Swaps in a nanobody against a Mov34/MPN/PAD-1 family protein

The target is a Mov34/MPN/PAD-1 family protein from Paenibacillaceae: MNTLTMTSSCYKEILTYGYANLPFESCGVIASSNGERIDTFIPIINDHPNPLHYFSFQPQSWINTLYQLQRNNLQLIGYMHTHPNEEALPSSLDTIGFDNQQQQLLCIVSYKQKDSPYIRLYQHLPTKGMKDYPLMLT

The starting binder, a nanobody numbered sequentially along its chain: EVQLVESGGGLVQAGGSLRLFCAASGFTVSDYIMAWLRQAPGKRREWVALILTDGSTFYADSVKDRFTISRDNAKNTVSLQMNSLKPEDTAIYFCARKRGFMINLWGQGTQVTVSS

All structures and outcomes here are computed predictions, not laboratory measurements.

The first trial makes the swap L50I in the binder's CDR2, where Leu50 rests against the target's Trp62. Is predicted binding better, worse or tied? Far better, and this variant becomes the running best. Ile50 touches both Trp62 and Ile63 of the target, and binder Phe58 gains contact with target Gln60. Branching nearer the backbone probably fits this nonpolar helix face more snugly.

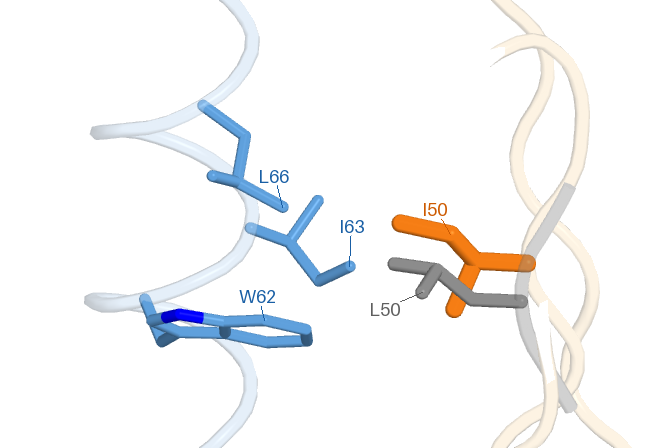
L50I, with the old side chain gray, the new one orange, and target Trp62, Ile63 and Leu66 blue. These views use one predicted model apiece and draw its polar contacts as dashes; a bond that most other predictions lack is treated as absent in the text.

Binder Tyr59 hydrogen-bonds through its backbone to target Tyr67. What does Y59Q do to the predicted interaction? Nothing notable, so the running best stays. Gln59 makes the same bond, which probably depends little on the side chain.

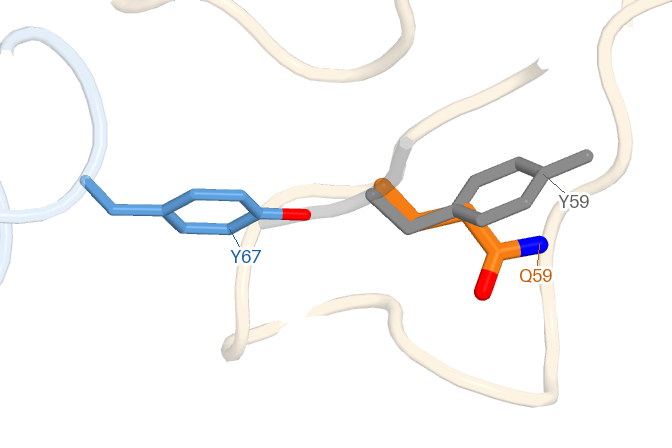
Y59Q beside target Tyr67.

Binder Ile50 touches target Trp62 and Ile63, while Met102 in CDR3 lies against target Tyr79, Gly97 and Phe98. After I50Y and M102L, does predicted binding go down? Yes, and the pair is dropped. Both new residues keep those partners and Tyr50 adds target Leu66, but binder Ile33 loses target Trp62 and binder Trp47 loses target Gln70. The bulky ring may displace its neighbors, though either swap could be responsible.

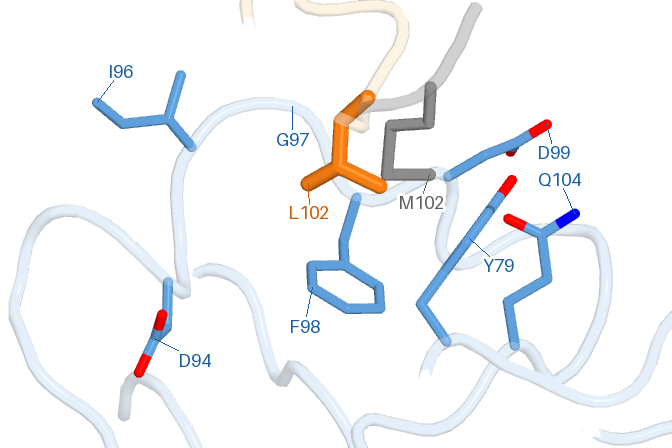
M102L among target Tyr79, Gly97 and Phe98.

Leu52 in the binder's CDR2 contacts target Ile63. How does L52W rate as a modification? Very harmful to predicted binding, so it is not kept. The binder adopts a different pose, with Trp52 against target Pro49. The indole may be too large for the original site.

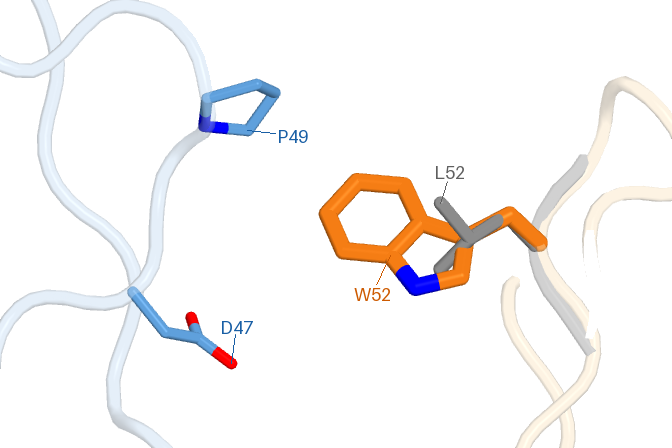
L52W near target Asp47 and Pro49, with the old binder laid onto the new pose.

L52E replaces the same leucine, next to target Ile63. Is this variant better, worse or tied? Its predicted binding is far worse, and Leu52 stays. No reliable pose emerges, so there are no new contacts to read. A charge probably suits this nonpolar spot poorly.

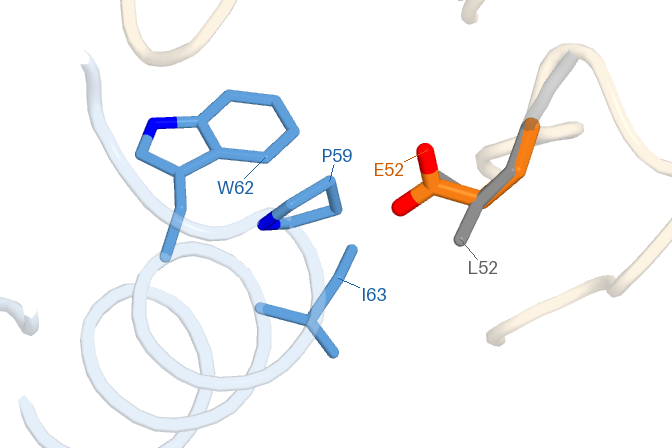
L52E laid onto the earlier design's pose, near target Pro59, Trp62 and Ile63.

I50K and M102I change the binder residues touching target Trp62 and Ile63, and target Tyr79, Gly97 and Phe98, respectively. What happens to the modelled interaction? It loosens greatly, and neither swap is kept. In a different pose, Lys50 forms a salt bridge with target Asp47, and Ile102 meets target Phe57, Trp62 and Tyr79. The cost of burying lysine may drive the move, but the two effects are not separated.

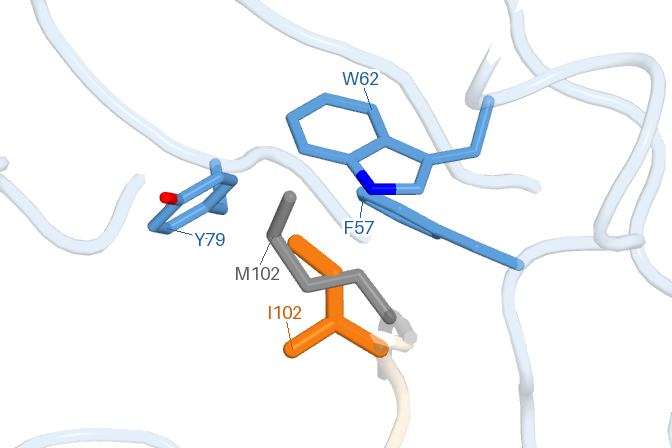
M102I near target Phe57, Trp62 and Tyr79, with the old binder laid onto the new pose.

Binder Tyr59 bonds through its backbone to target Tyr67, and Lys98 in CDR3 leans on target Trp62. With Y59I and K98R, does predicted binding fall? No, it rises, and both swaps enter the running best. Ile59 keeps the backbone bond, while Arg98 stays on Trp62 and hydrogen-bonds to the backbone of target Phe57. Binder Ile33 and Leu52 also reach target Pro59. Arginine's added bond may help, although neither swap is tested alone.

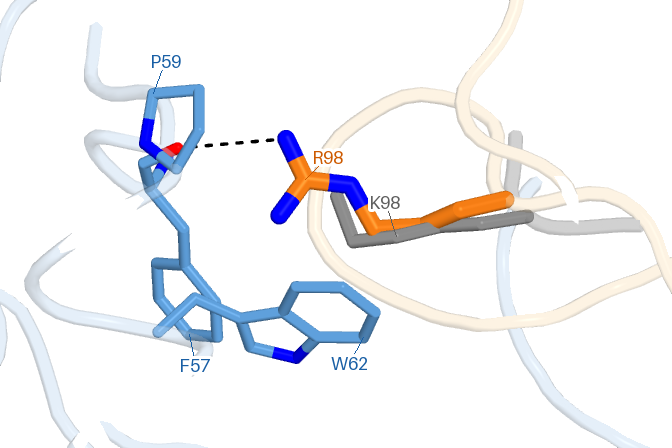
K98R with target Phe57, Pro59 and Trp62.

Binder Arg98 now engages target Phe57 and Trp62, and binder Met102 covers target Tyr79, Gly97 and Phe98. How do R98I and M102P rate together? Very harmful in the prediction, so the running best stands. Ile98 only grazes Trp62 and lacks the bond to Phe57, while Pro102 retains just Tyr79. Shorter side chains probably fall short of the surface, and proline may also constrain the loop.

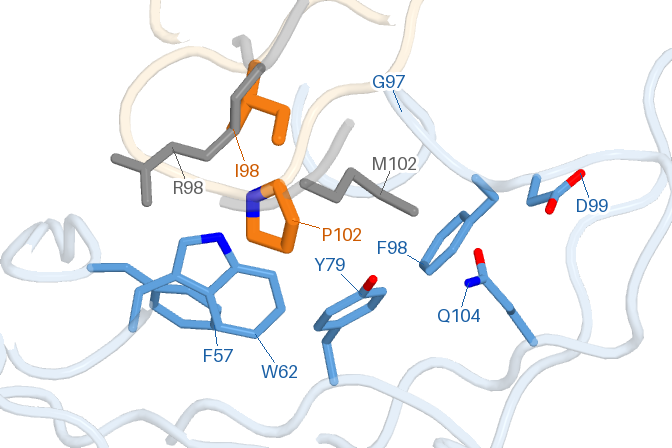
M102P and R98I with target Phe57, Trp62, Tyr79, Gly97 and Phe98.

Binder Ile59 holds the backbone bond to target Tyr67, and Phe101 in CDR3 sits among target Phe55, Phe57 and Tyr79. Is the variant with I59L and F101Y better, worse or tied? About tied in predicted binding, leaving the running best unchanged. Both new residues keep the same contacts, and the aromatic cluster seems able to accommodate an extra hydroxyl.

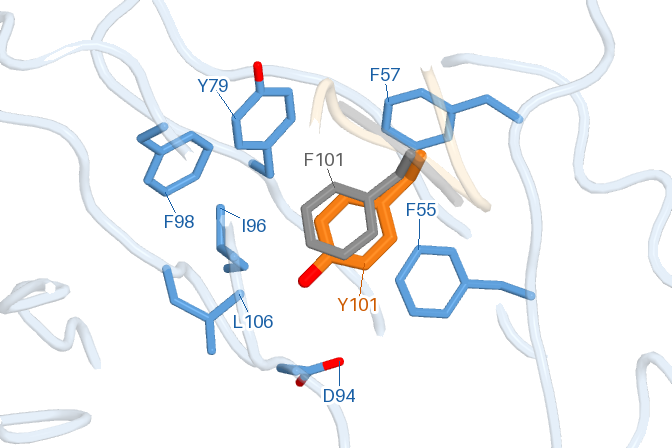
F101Y among target Phe55, Phe57 and Tyr79.

Binder Leu52 touches target Pro59 and Ile63, and binder Phe101 occupies that aromatic cluster. What do L52N and F101M do to the predicted interaction? They loosen it sharply and are discarded. Both residues keep their partners, and Asn52 adds a hydrogen bond to the backbone of Pro59. However, the pose shifts, and binder Trp47 loses target Leu66 and Tyr67. Added polarity at 52, the missing ring at 101, or both may unsettle the fit.

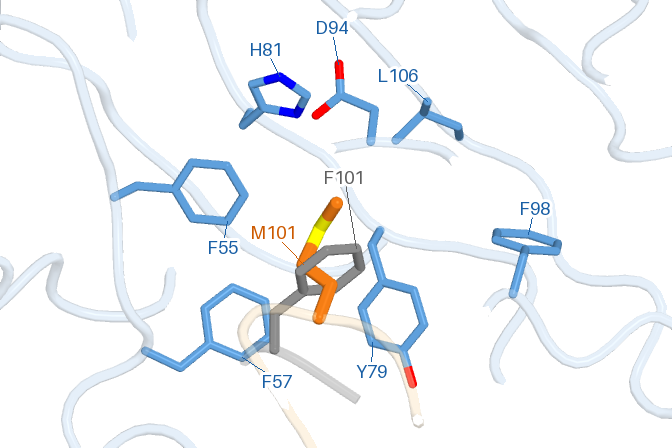
F101M among target Phe55, Phe57 and Tyr79.

Binder Arg98 bonds to target Phe57 and rests on target Trp62, while binder Arg99 has no steady partner. After R98L and R99D, does predicted binding go down? No, it goes up, and this becomes the running best. Leu98 gives up the hydrogen bond but touches target Trp62 and Phe98, and Asp99 makes no lasting contact. Binder Phe101 gains target Trp62 and a backbone hydrogen bond to target Tyr79. Leucine may seat the loop better among aromatic rings, though an indirect effect of Asp99 is also possible.

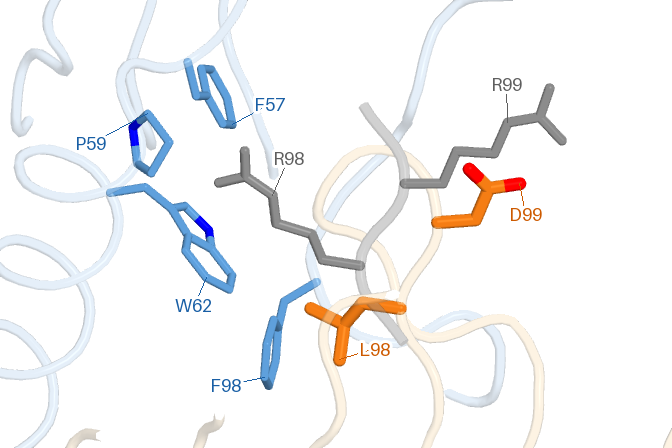
R98L and R99D with target Phe57, Pro59, Trp62 and Phe98.

Binder Ile50 now contacts target Ile63, and Gly100 in CDR3 just brushes target Thr95. How do I50T and G100L rate? Very harmful to modelled binding, so neither is carried forward. Thr50 keeps Ile63 and hydrogen-bonds to target Tyr67, while Leu100 meets target Ser56 and Pro59 and pairs with the backbone of target Phe57. The pose shifts, breaking the salt bridge from binder Asp61 to target Arg71 and the bond from binder Ile59 to Tyr67. The new contacts apparently do not repay the losses.

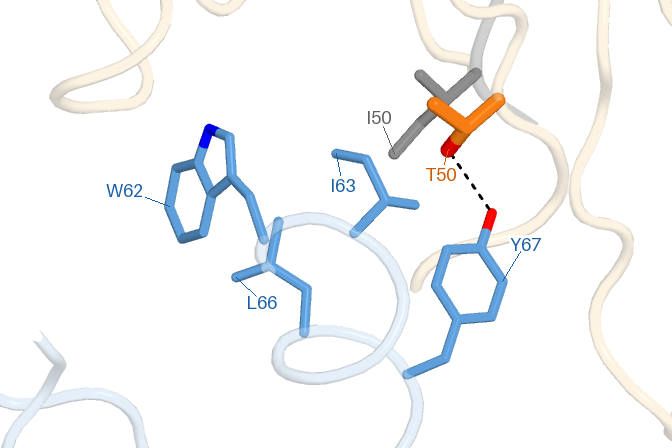
I50T with target Trp62, Ile63, Leu66 and Tyr67.

Ile103 in the binder's CDR3 lies against target Phe98 and forms backbone-to-backbone hydrogen bonds with it and target Asn100. Is I103T better, worse or tied? Far worse in predicted binding, and Ile103 stays. Thr103 loses those bonds and merely skims target Gly97 and Asp99. Isoleucine's nonpolar bulk probably holds the backbone where it can pair.

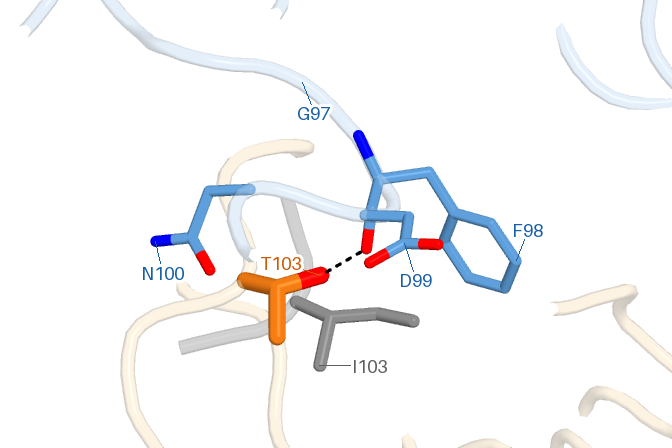
I103T with target Gly97, Phe98, Asp99 and Asn100.

Phe58 in the binder's CDR2 spans target Gln60, Ile63 and Tyr67, and binder Ile103 pairs with target Phe98 and Asn100. What do F58W and I103V do to the predicted interaction? They loosen it greatly, and the running best holds. In a shifted pose, Trp58 meets target Ile63, Leu66, Tyr67 and Gln70, while Val103 is left with faint contact to target Gly97. Valine, like threonine, may be too short, though the larger ring at 58 could also contribute.

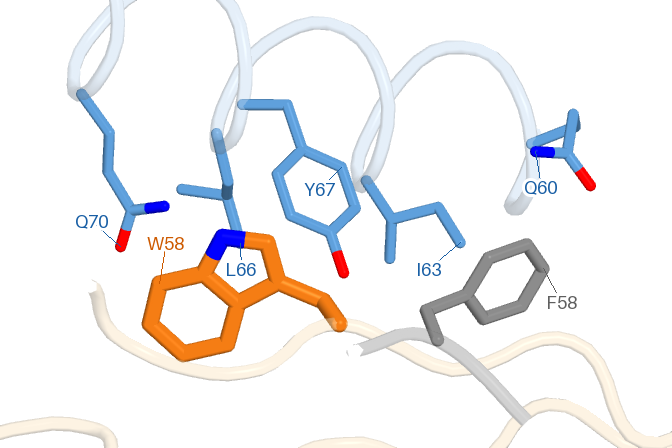
F58W with target Gln60, Ile63, Leu66, Tyr67 and Gln70.

Binder Ile50 touches target Ile63, and binder Phe101 contacts target Phe57, Pro59 and Trp62 while its backbone bonds to target Tyr79. With I50L and F101L, does predicted binding fall? Yes, steeply, and both are dropped. Leu50 trades Ile63 for Trp62, Leu101 loses Pro59, and binder Ile103 loses its backbone pairing with target Asn100. Undoing the first trial's swap probably costs something, and removing the ring may too.

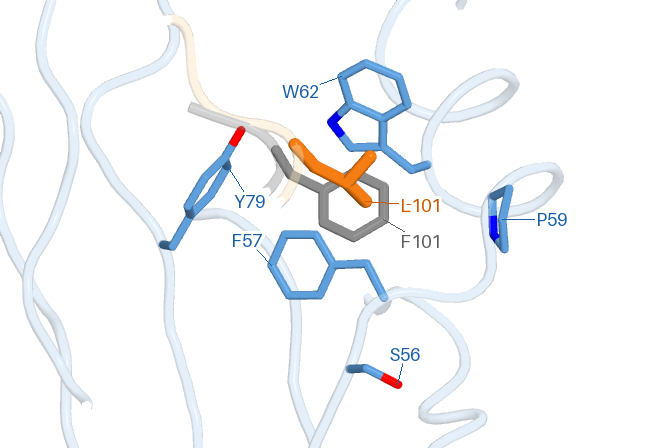
F101L with target Phe57, Pro59, Trp62 and Tyr79.

The overall best carries L50I, Y59I, K98L and R99D, has a confidently modelled interface, and is predicted to bind far better than the start: EVQLVESGGGLVQAGGSLRLFCAASGFTVSDYIMAWLRQAPGKRREWVAIILTDGSTFIADSVKDRFTISRDNAKNTVSLQMNSLKPEDTAIYFCARLDGFMINLWGQGTQVTVSS

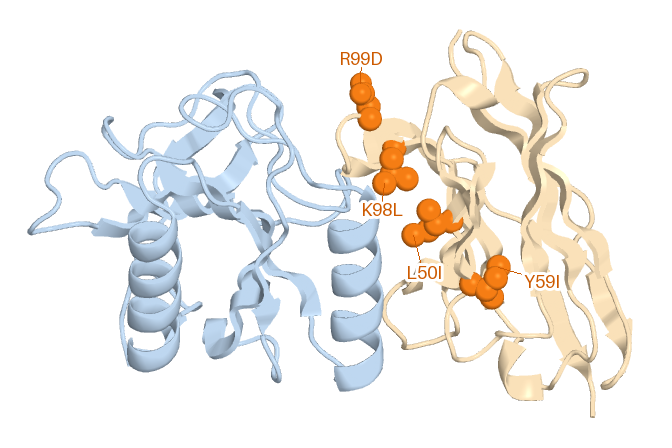
The final complex, with the target pale blue, the binder pale orange, and side chains that differ from the start as orange spheres.

Against this target, the predictions favor a close nonpolar fit along the helix bearing Trp62, Ile63, Leu66 and Tyr67. Binder Ile33, Trp47, Ile50 and Phe58 supply it, with isoleucine at 50 the only gain traced to a single swap. Binder Asp61 adds a salt bridge to target Arg71, and framework Arg44, Arg45 and Trp106 hydrogen-bond to target Gln75, Gln101 and Asn100, respectively. Binder position 59 works through its backbone and tolerates varied side chains.

In the binder's CDR3, the predictions favor Ile103, whose backbone pairs with the target loop at Phe98 and Asn100. Paired swaps point less firmly to leucine at 98 with aspartate at 99, an aromatic ring at 101 and methionine at 102. The predictions disfavor smaller residues at 103 and charged, polar or bulky aromatic replacements for binder Ile50 and Leu52. Every variant that moves the pose is predicted to bind far worse, even when it gains hydrogen bonds or a salt bridge.